Engineer: This site on a bacterial chorismate mutase mixes nonpolar side chains with charged ones, on both helices and loops. A binder has to cover the greasy surface while paying for any polar group it takes out of water. Ours is a 75-residue minibinder.

The target sequence is: MTVVCRGVRGATTVENDTREEILAATEELLELMIAANGLQADDVASVIFTTTPDLVSEYPALAARKLGWLDTALLCGHEMKVPHGLQKCIRILVYWNTAKSIKEIQHIYIKEAVTLRPDKAASAAGRGAGGVSPHSLSSSRNG

The starting binder is: SNDLFYDLFADLFIYIKFNNPSDEEIRKEYRELYPEVMKLLEKEEGRELKPLSEKELEEMYQDILGRIRAYFASR

Computed backbone of the complex, before any changes:
């Protein structure tokens, strides 16, 4: 059983550039990535968080610290400002030491970021940002 | 592709987190979500997809639920 470093990708969106929304969305996204893959902080080499330039109110990495990843190497930045790119987007890249194969890695795309799922990933792109997809409506299911 | 797994996993995770449902409620939600997610995936692919057998549907349910429960047990 050979441990290698695998990348785990996640993305989500927020409606407003606020500290509260950025932290809540990042925590939700990171929880899904952890649960889907079985991530343990001690096996994580580092985590990179990016936001689109329209999100500046807080460091998303604070969400990982709130989840107890206090010793993990974390880095925040802005992604490239691409005119046709998704707005108000938060991305997480986890570098994970694991024996899992690349095909076993569960990448997580939620809310309006579902359009960023890769192809065989392109089949998911048609669900559209802000669409009526069941997974984009999770808050209404709680009502 | 794992698109079906991803969609069902995310929706069920959020349902469990915010509703603290019974085992019976979780299974009911999963069984209601499955045809809706299949319909969306078929629309995106522009073709009908082969439905899961009952055995496959149950195996996926147990896999999803096991990962979610392991996560919350670790918190």

Analyst: Every structure and outcome here is a prediction, and none rests on a binding measurement. In the starting model, binder helices 1 and 3 meet the target helix bearing E31 through A36, and helix 1 also reaches target Q106, R117, K120 and P134. Each mutant is compared with the baseline, the best design so far.

Engineer: What does Y71L do in binder helix 3?

Analyst: It is predicted to diminish binding sharply. Y71 rests against target E31, I34 and A35 and hydrogen-bonds to E31, whereas the leucine mutant cannot be placed reliably. Ring and hydroxyl disappear together, so either loss could be responsible.

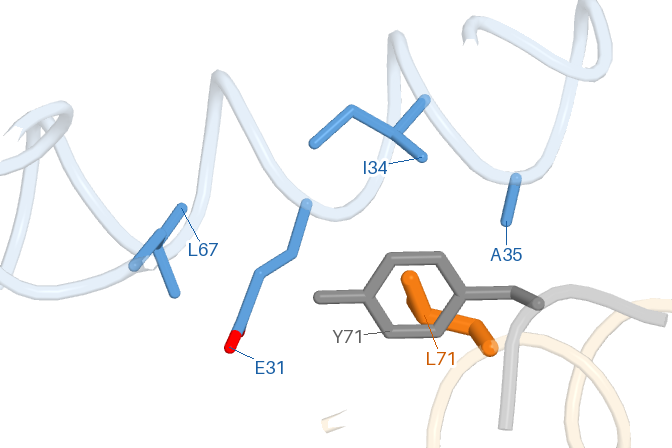
Y71L is shown with target E31, I34 and A35, with the old side chain gray, the new one orange and target residues blue. Only one of the repeated predictions is pictured each time, with dashes for its possible hydrogen bonds; the discussion ignores those that don't recur across predictions.

Engineer: And L33D, in helix 2?

Analyst: The predicted effect is neutral, and the baseline stays. Binder L33 only grazes target P134. Aspartate finds no lasting partner, and although the binder moves, there seems to be little here to lose.

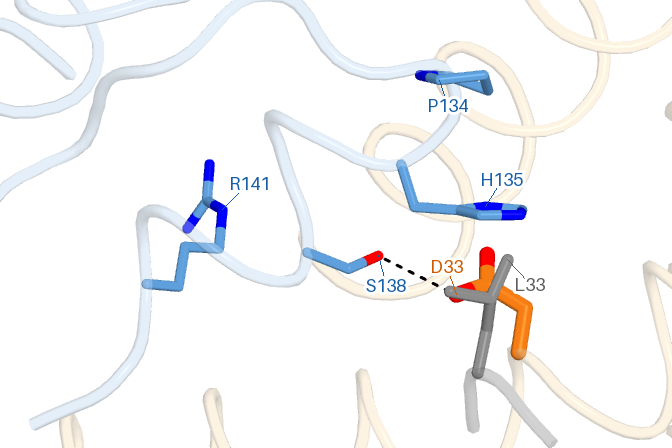
L33D is shown with target P134, H135, S138 and R141.

Engineer: How does F13Y fare in helix 1?

Analyst: It scores below the baseline. F13 lies against target E31, L32 and A35, but with tyrosine the binder's placement becomes uncertain. The added hydroxyl may be hard to accommodate on this largely nonpolar patch.

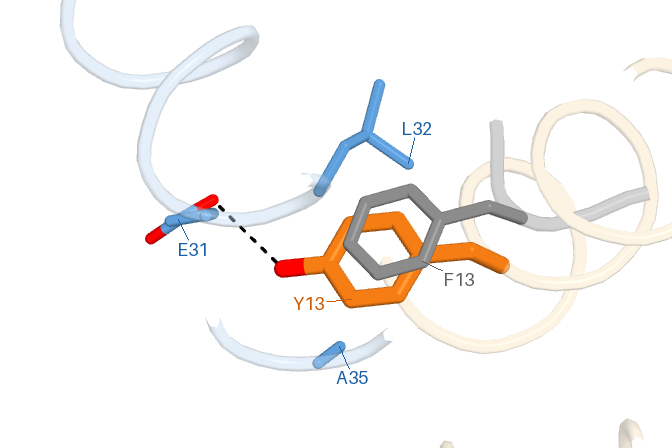
F13Y appears beside target E31, L32 and A35.

Engineer: What about F9W, a turn earlier?

Analyst: The calculation disfavors it. F9 covers target L32, A35 and A36, and the tryptophan mutant has no dependable bound arrangement. Small alanines let a phenyl ring come close to a helix, and the larger indole may not fit the same space.

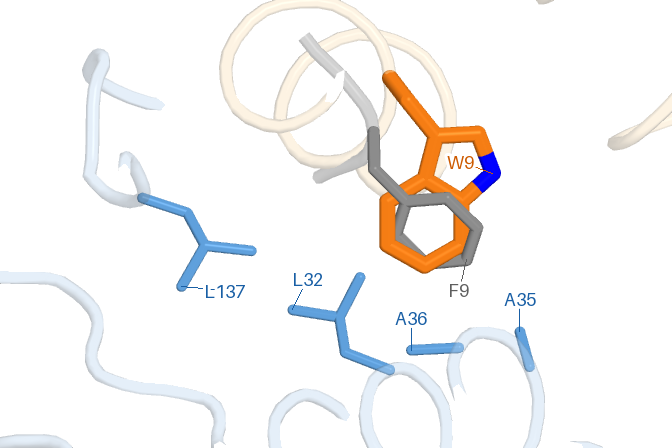
F9W appears beside target L32, A35 and A36.

Engineer: What happens with D7M, also in helix 1?

Analyst: It is predicted to boost binding greatly and becomes the baseline. D7 forms a salt bridge with target R117, while methionine only brushes R117 and H135. However, R117 gains other binder partners: a contact with D3, a hydrogen bond with Y6 and a salt bridge with E44. The benefit may come from that rearrangement and from methionine's greater preference for helices.

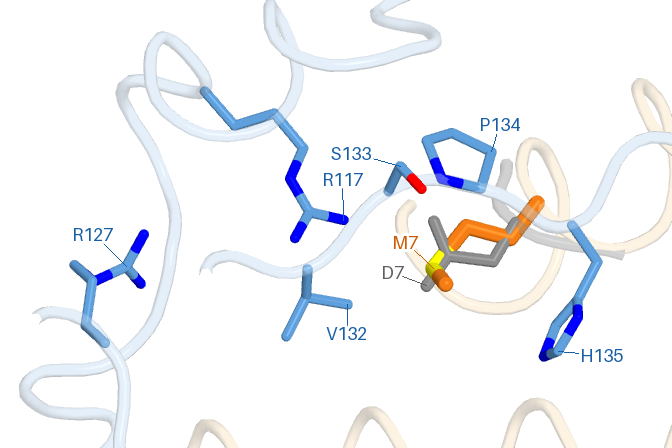
D7M is drawn with target R117, P134 and H135.

Engineer: With M7 in place, what does F13N do?

Analyst: The predicted effect is strongly negative. The ring that covers target E31, L32 and A35 is gone, and no convincing complex emerges. A short polar amide is probably a poor replacement for that broad nonpolar face.

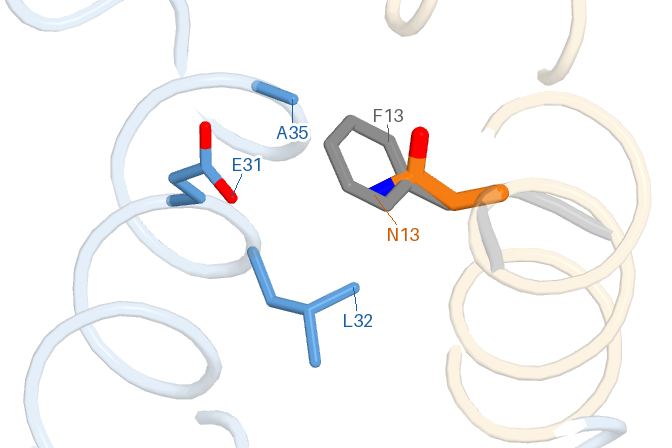
F13N, laid onto the earlier design's pose, is shown with target E31, L32 and A35.

Engineer: And R67P, in helix 3?

Analyst: That mutant scores far below the baseline. Binder R67 leans on target A36 and hydrogen-bonds to its backbone, while proline merely skims A35. The binder moves, and its Y6 trades target Y109 for Q106, while D3 leaves target R117 and F5 leaves Q106. Proline cannot donate the hydrogen bond and may also distort the helix.

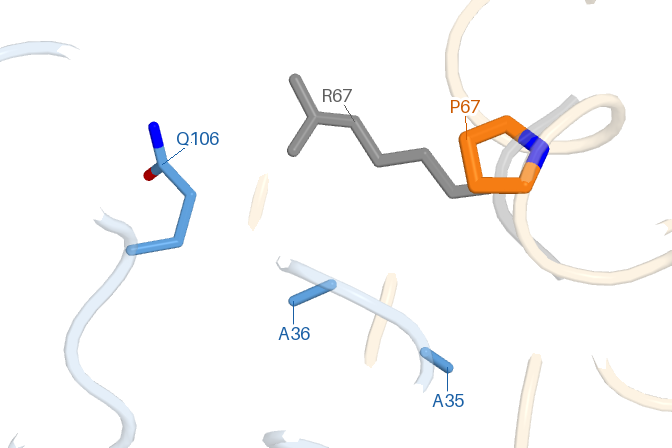
R67P is drawn with target A35, A36 and Q106.

Engineer: Back in helix 1, how does Y6W compare?

Analyst: It is predicted to impair binding severely. Y6 contacts target I108, Y109 and R117, hydrogen-bonding to the last. Tryptophan instead meets target A36 and Q106, hydrogen-bonding to Q106. The repositioned binder loses its D3 contact with target R117, its F5 contact with Q106 and its R67 bond to A36. The bigger ring seems to find new partners at its neighbors' expense.

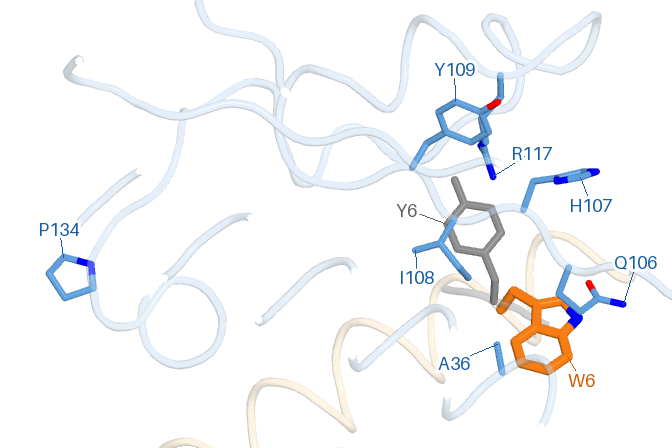
Y6W is shown among target A36, Q106, I108, Y109 and R117.

Engineer: What does R67G give?

Analyst: It is heavily disfavored by the calculation. Glycine has no side chain to reach target A36, and the binder has no trustworthy placement. As with proline, both the missing hydrogen bond and a less stable helix could contribute.

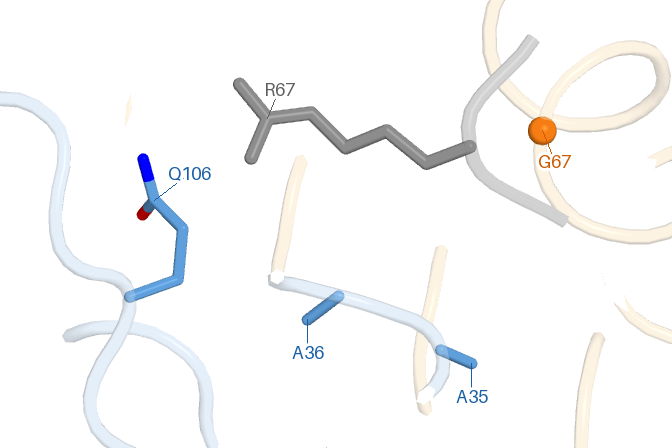
R67G appears with target A35, A36 and Q106.

Engineer: How about E44L, in helix 2?

Analyst: The predicted effect is positive, so L44 joins M7 in the baseline. E44 forms salt bridges with target R117 and K120, whereas leucine settles against V114 and R117. As the binder adjusts, Y6 gains contact with target H107 and loses its hydrogen bond to R117. Nonpolar contact may be worth more here than salt bridges, whose partners must shed water to pair.

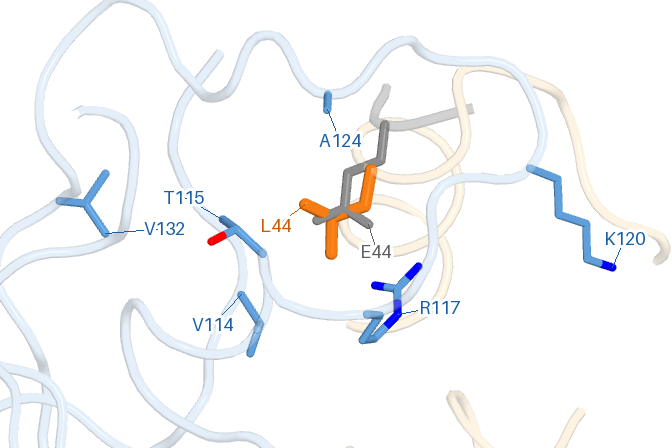
E44L is drawn with target V114, T115, R117 and K120.

Engineer: And L40R, on the same helix?

Analyst: It scores about level with the baseline and is not kept. L40 has no persistent target contact, and arginine only brushes target H135 and S136 as the binder resettles. Such glancing contact apparently adds little.

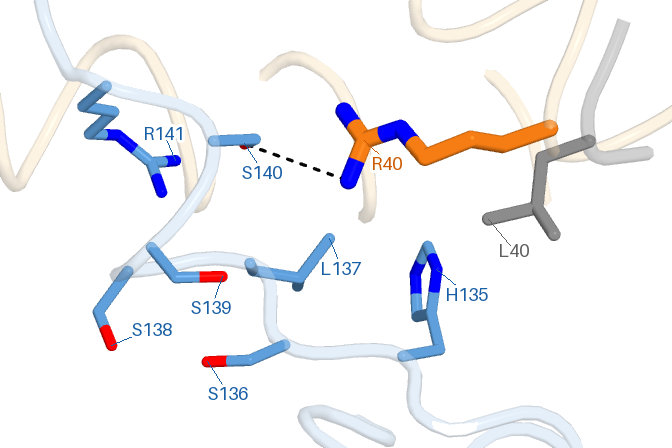
L40R is shown with target H135 through R141.

Engineer: What is the effect of M7G?

Analyst: It is predicted to diminish binding greatly. In this baseline M7 has no stable target partner, and glycine just grazes target P134. Yet the binder moves: Y6 exchanges target Y109 for Q106, and L44 loses target R117. Simply lacking aspartate is thus not enough. Methionine may support helix 1 in a way that neither glycine nor aspartate does.

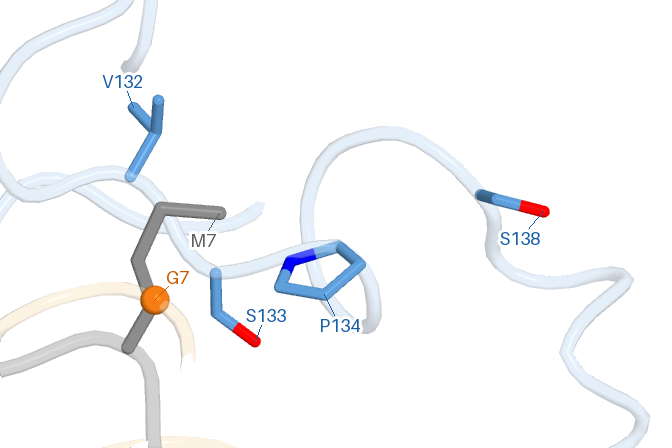
M7G appears with target V132, S133 and P134.

Engineer: Where does L40D fall?

Analyst: It scores below the baseline. Neither side chain holds a target contact, but the binder changes position, separating D3 from target R117 and Y6 from target H107. Direct contacts don't explain this. Since arginine is tolerated, the negative charge or aspartate's weak helix preference may matter.

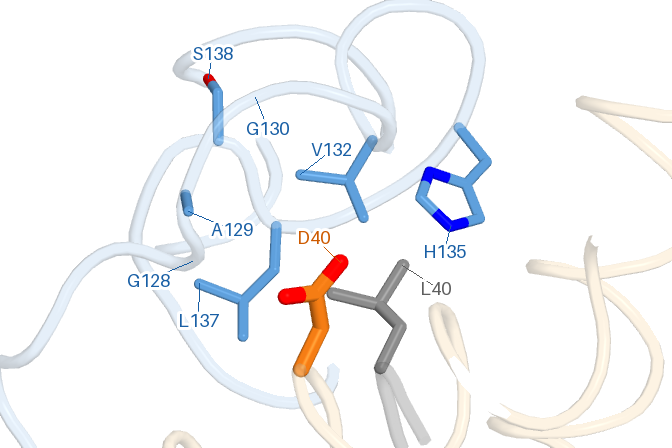
L40D is drawn with target V132, H135, L137 and S138.

Engineer: What does Y6A do?

Analyst: It is predicted to improve binding and is carried forward with M7 and L44. Y6 lies against target H107, I108, Y109 and R117, while alanine only lightly meets Q106, H107 and I108. The binder reseats, and its N2 gains a hydrogen bond to the backbone of target K103. Together with the tryptophan result, this suggests that less bulk here lets helix 1 sit more favorably.

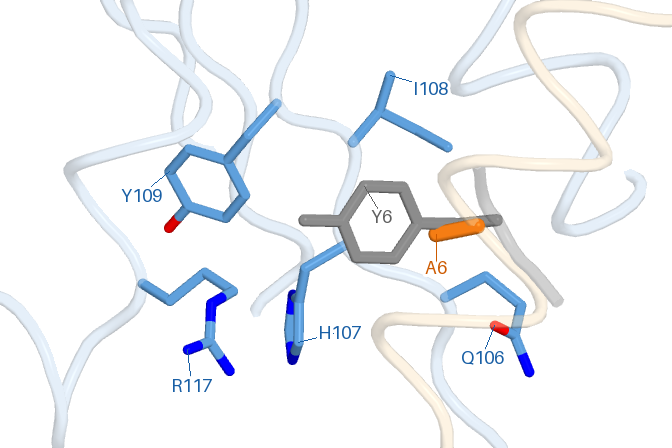
Y6A is shown with target Q106, H107, I108, Y109 and R117.

Engineer: On that baseline, how does R67M fare?

Analyst: The predicted effect is large and negative. Methionine touches target A36 but cannot make arginine's hydrogen bond to its backbone. The binder is displaced, and F9 loses target L32. Because methionine suits helices, the missing hydrogen bond is the likeliest cause shared with proline and glycine.

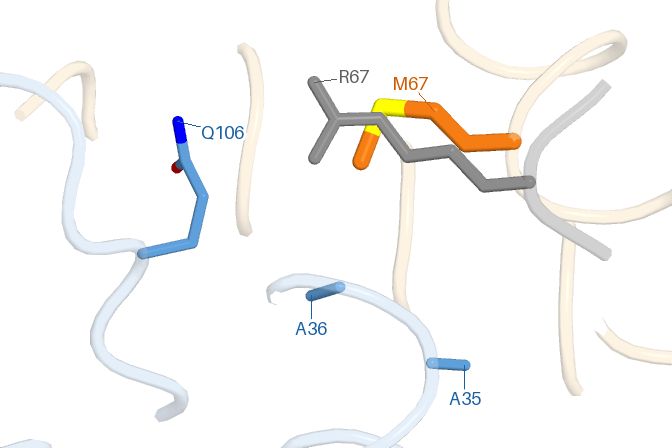
R67M appears beside target A35, A36 and Q106.

Engineer: And the substitution L44F?

Analyst: It is disfavored by the calculation. L44 now rests on target T115, whereas phenylalanine meets V114 with the binder in an altered position. Being nonpolar is apparently not sufficient, and leucine's smaller, branched shape may suit this spot better than a rigid ring.

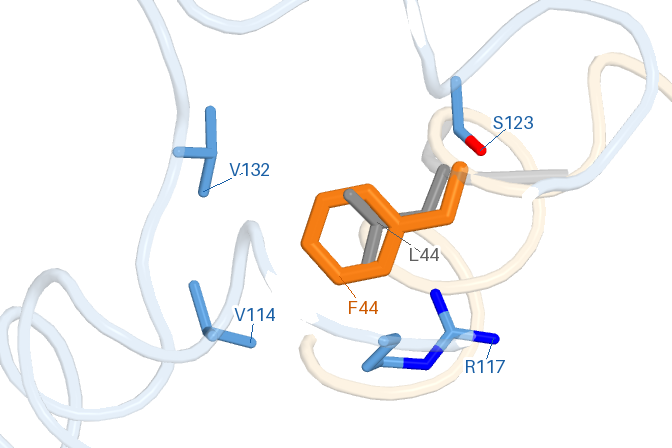
L44F is shown with target V114 and R117, with the old binder laid onto the new pose.

Engineer: What about A10L, in helix 1?

Analyst: It scores far below the baseline. A10 touches target L32, and leucine keeps that contact while adding I110. But the binder moves, and N2 loses its hydrogen bond to target K103. The extra bulk probably wedges helix 1 out of position.

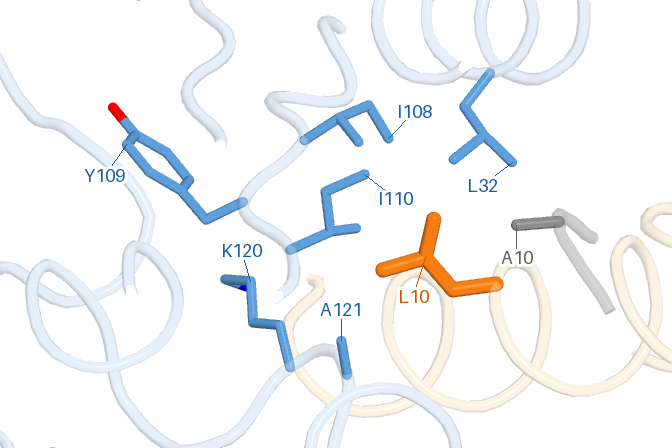
A10L is drawn with target L32, I108, Y109 and I110.

Engineer: How does F13K compare?

Analyst: It is predicted to impair binding drastically. Without the ring against target E31, L32 and A35, the model finds no reliable way to seat the binder. Lysine could in principle pair with E31, but as with tyrosine and asparagine, a polar group seems unwelcome here.

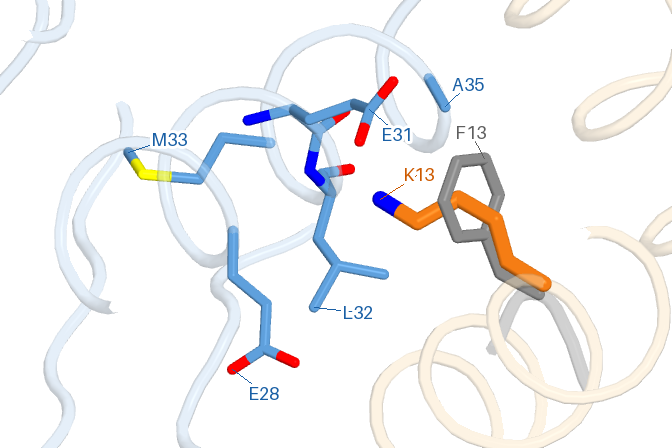
F13K, laid onto the earlier design's pose, appears with target E28, E31, L32 and A35.

Engineer: Which design ranks highest overall?

Analyst: Y6A/D7M/E44L, which scores far above the start and has a confidently predicted interface.

Its sequence is: SNDLFAMLFADLFIYIKFNNPSDEEIRKEYRELYPEVMKLLEKLEGRELKPLSEKELEEMYQDILGRIRAYFASR

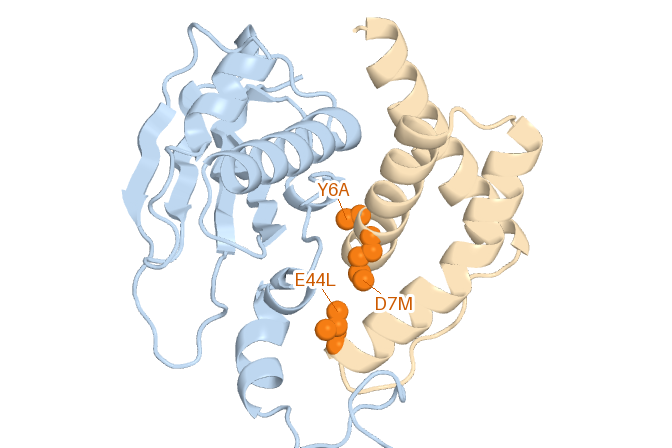
The whole final complex is shown with the target pale blue, the binder pale orange and the side chains that differ from the start as orange spheres.

Engineer: So what does this target want from a binder?

Analyst: The predictions favor aromatic cover for the target helix from E31 to A36: phenylalanine at binder positions 9 and 13, and tyrosine at 71, hydrogen-bonded to target E31. They also favor arginine at 67, donating to the backbone of target A36. Around this core, binder K17 pairs with target E31, D3 pairs with target R117, F5 meets target Q106 and N2 bonds to target K103, though no substitution tests those binder positions.

Elsewhere on the binder, the calculation prefers small alanines at 6 and 10, a helix-friendly methionine at 7 and a medium-sized nonpolar leucine at 44. It disfavors extra bulk at 6, 9, 10 and 44, polar groups at 13, glycine or aspartate at 7, aspartate at 40, and replacements that remove the hydrogen bonds at 67 and 71. An added contact is not favored in itself, so judge each side chain by how the whole binder is predicted to sit.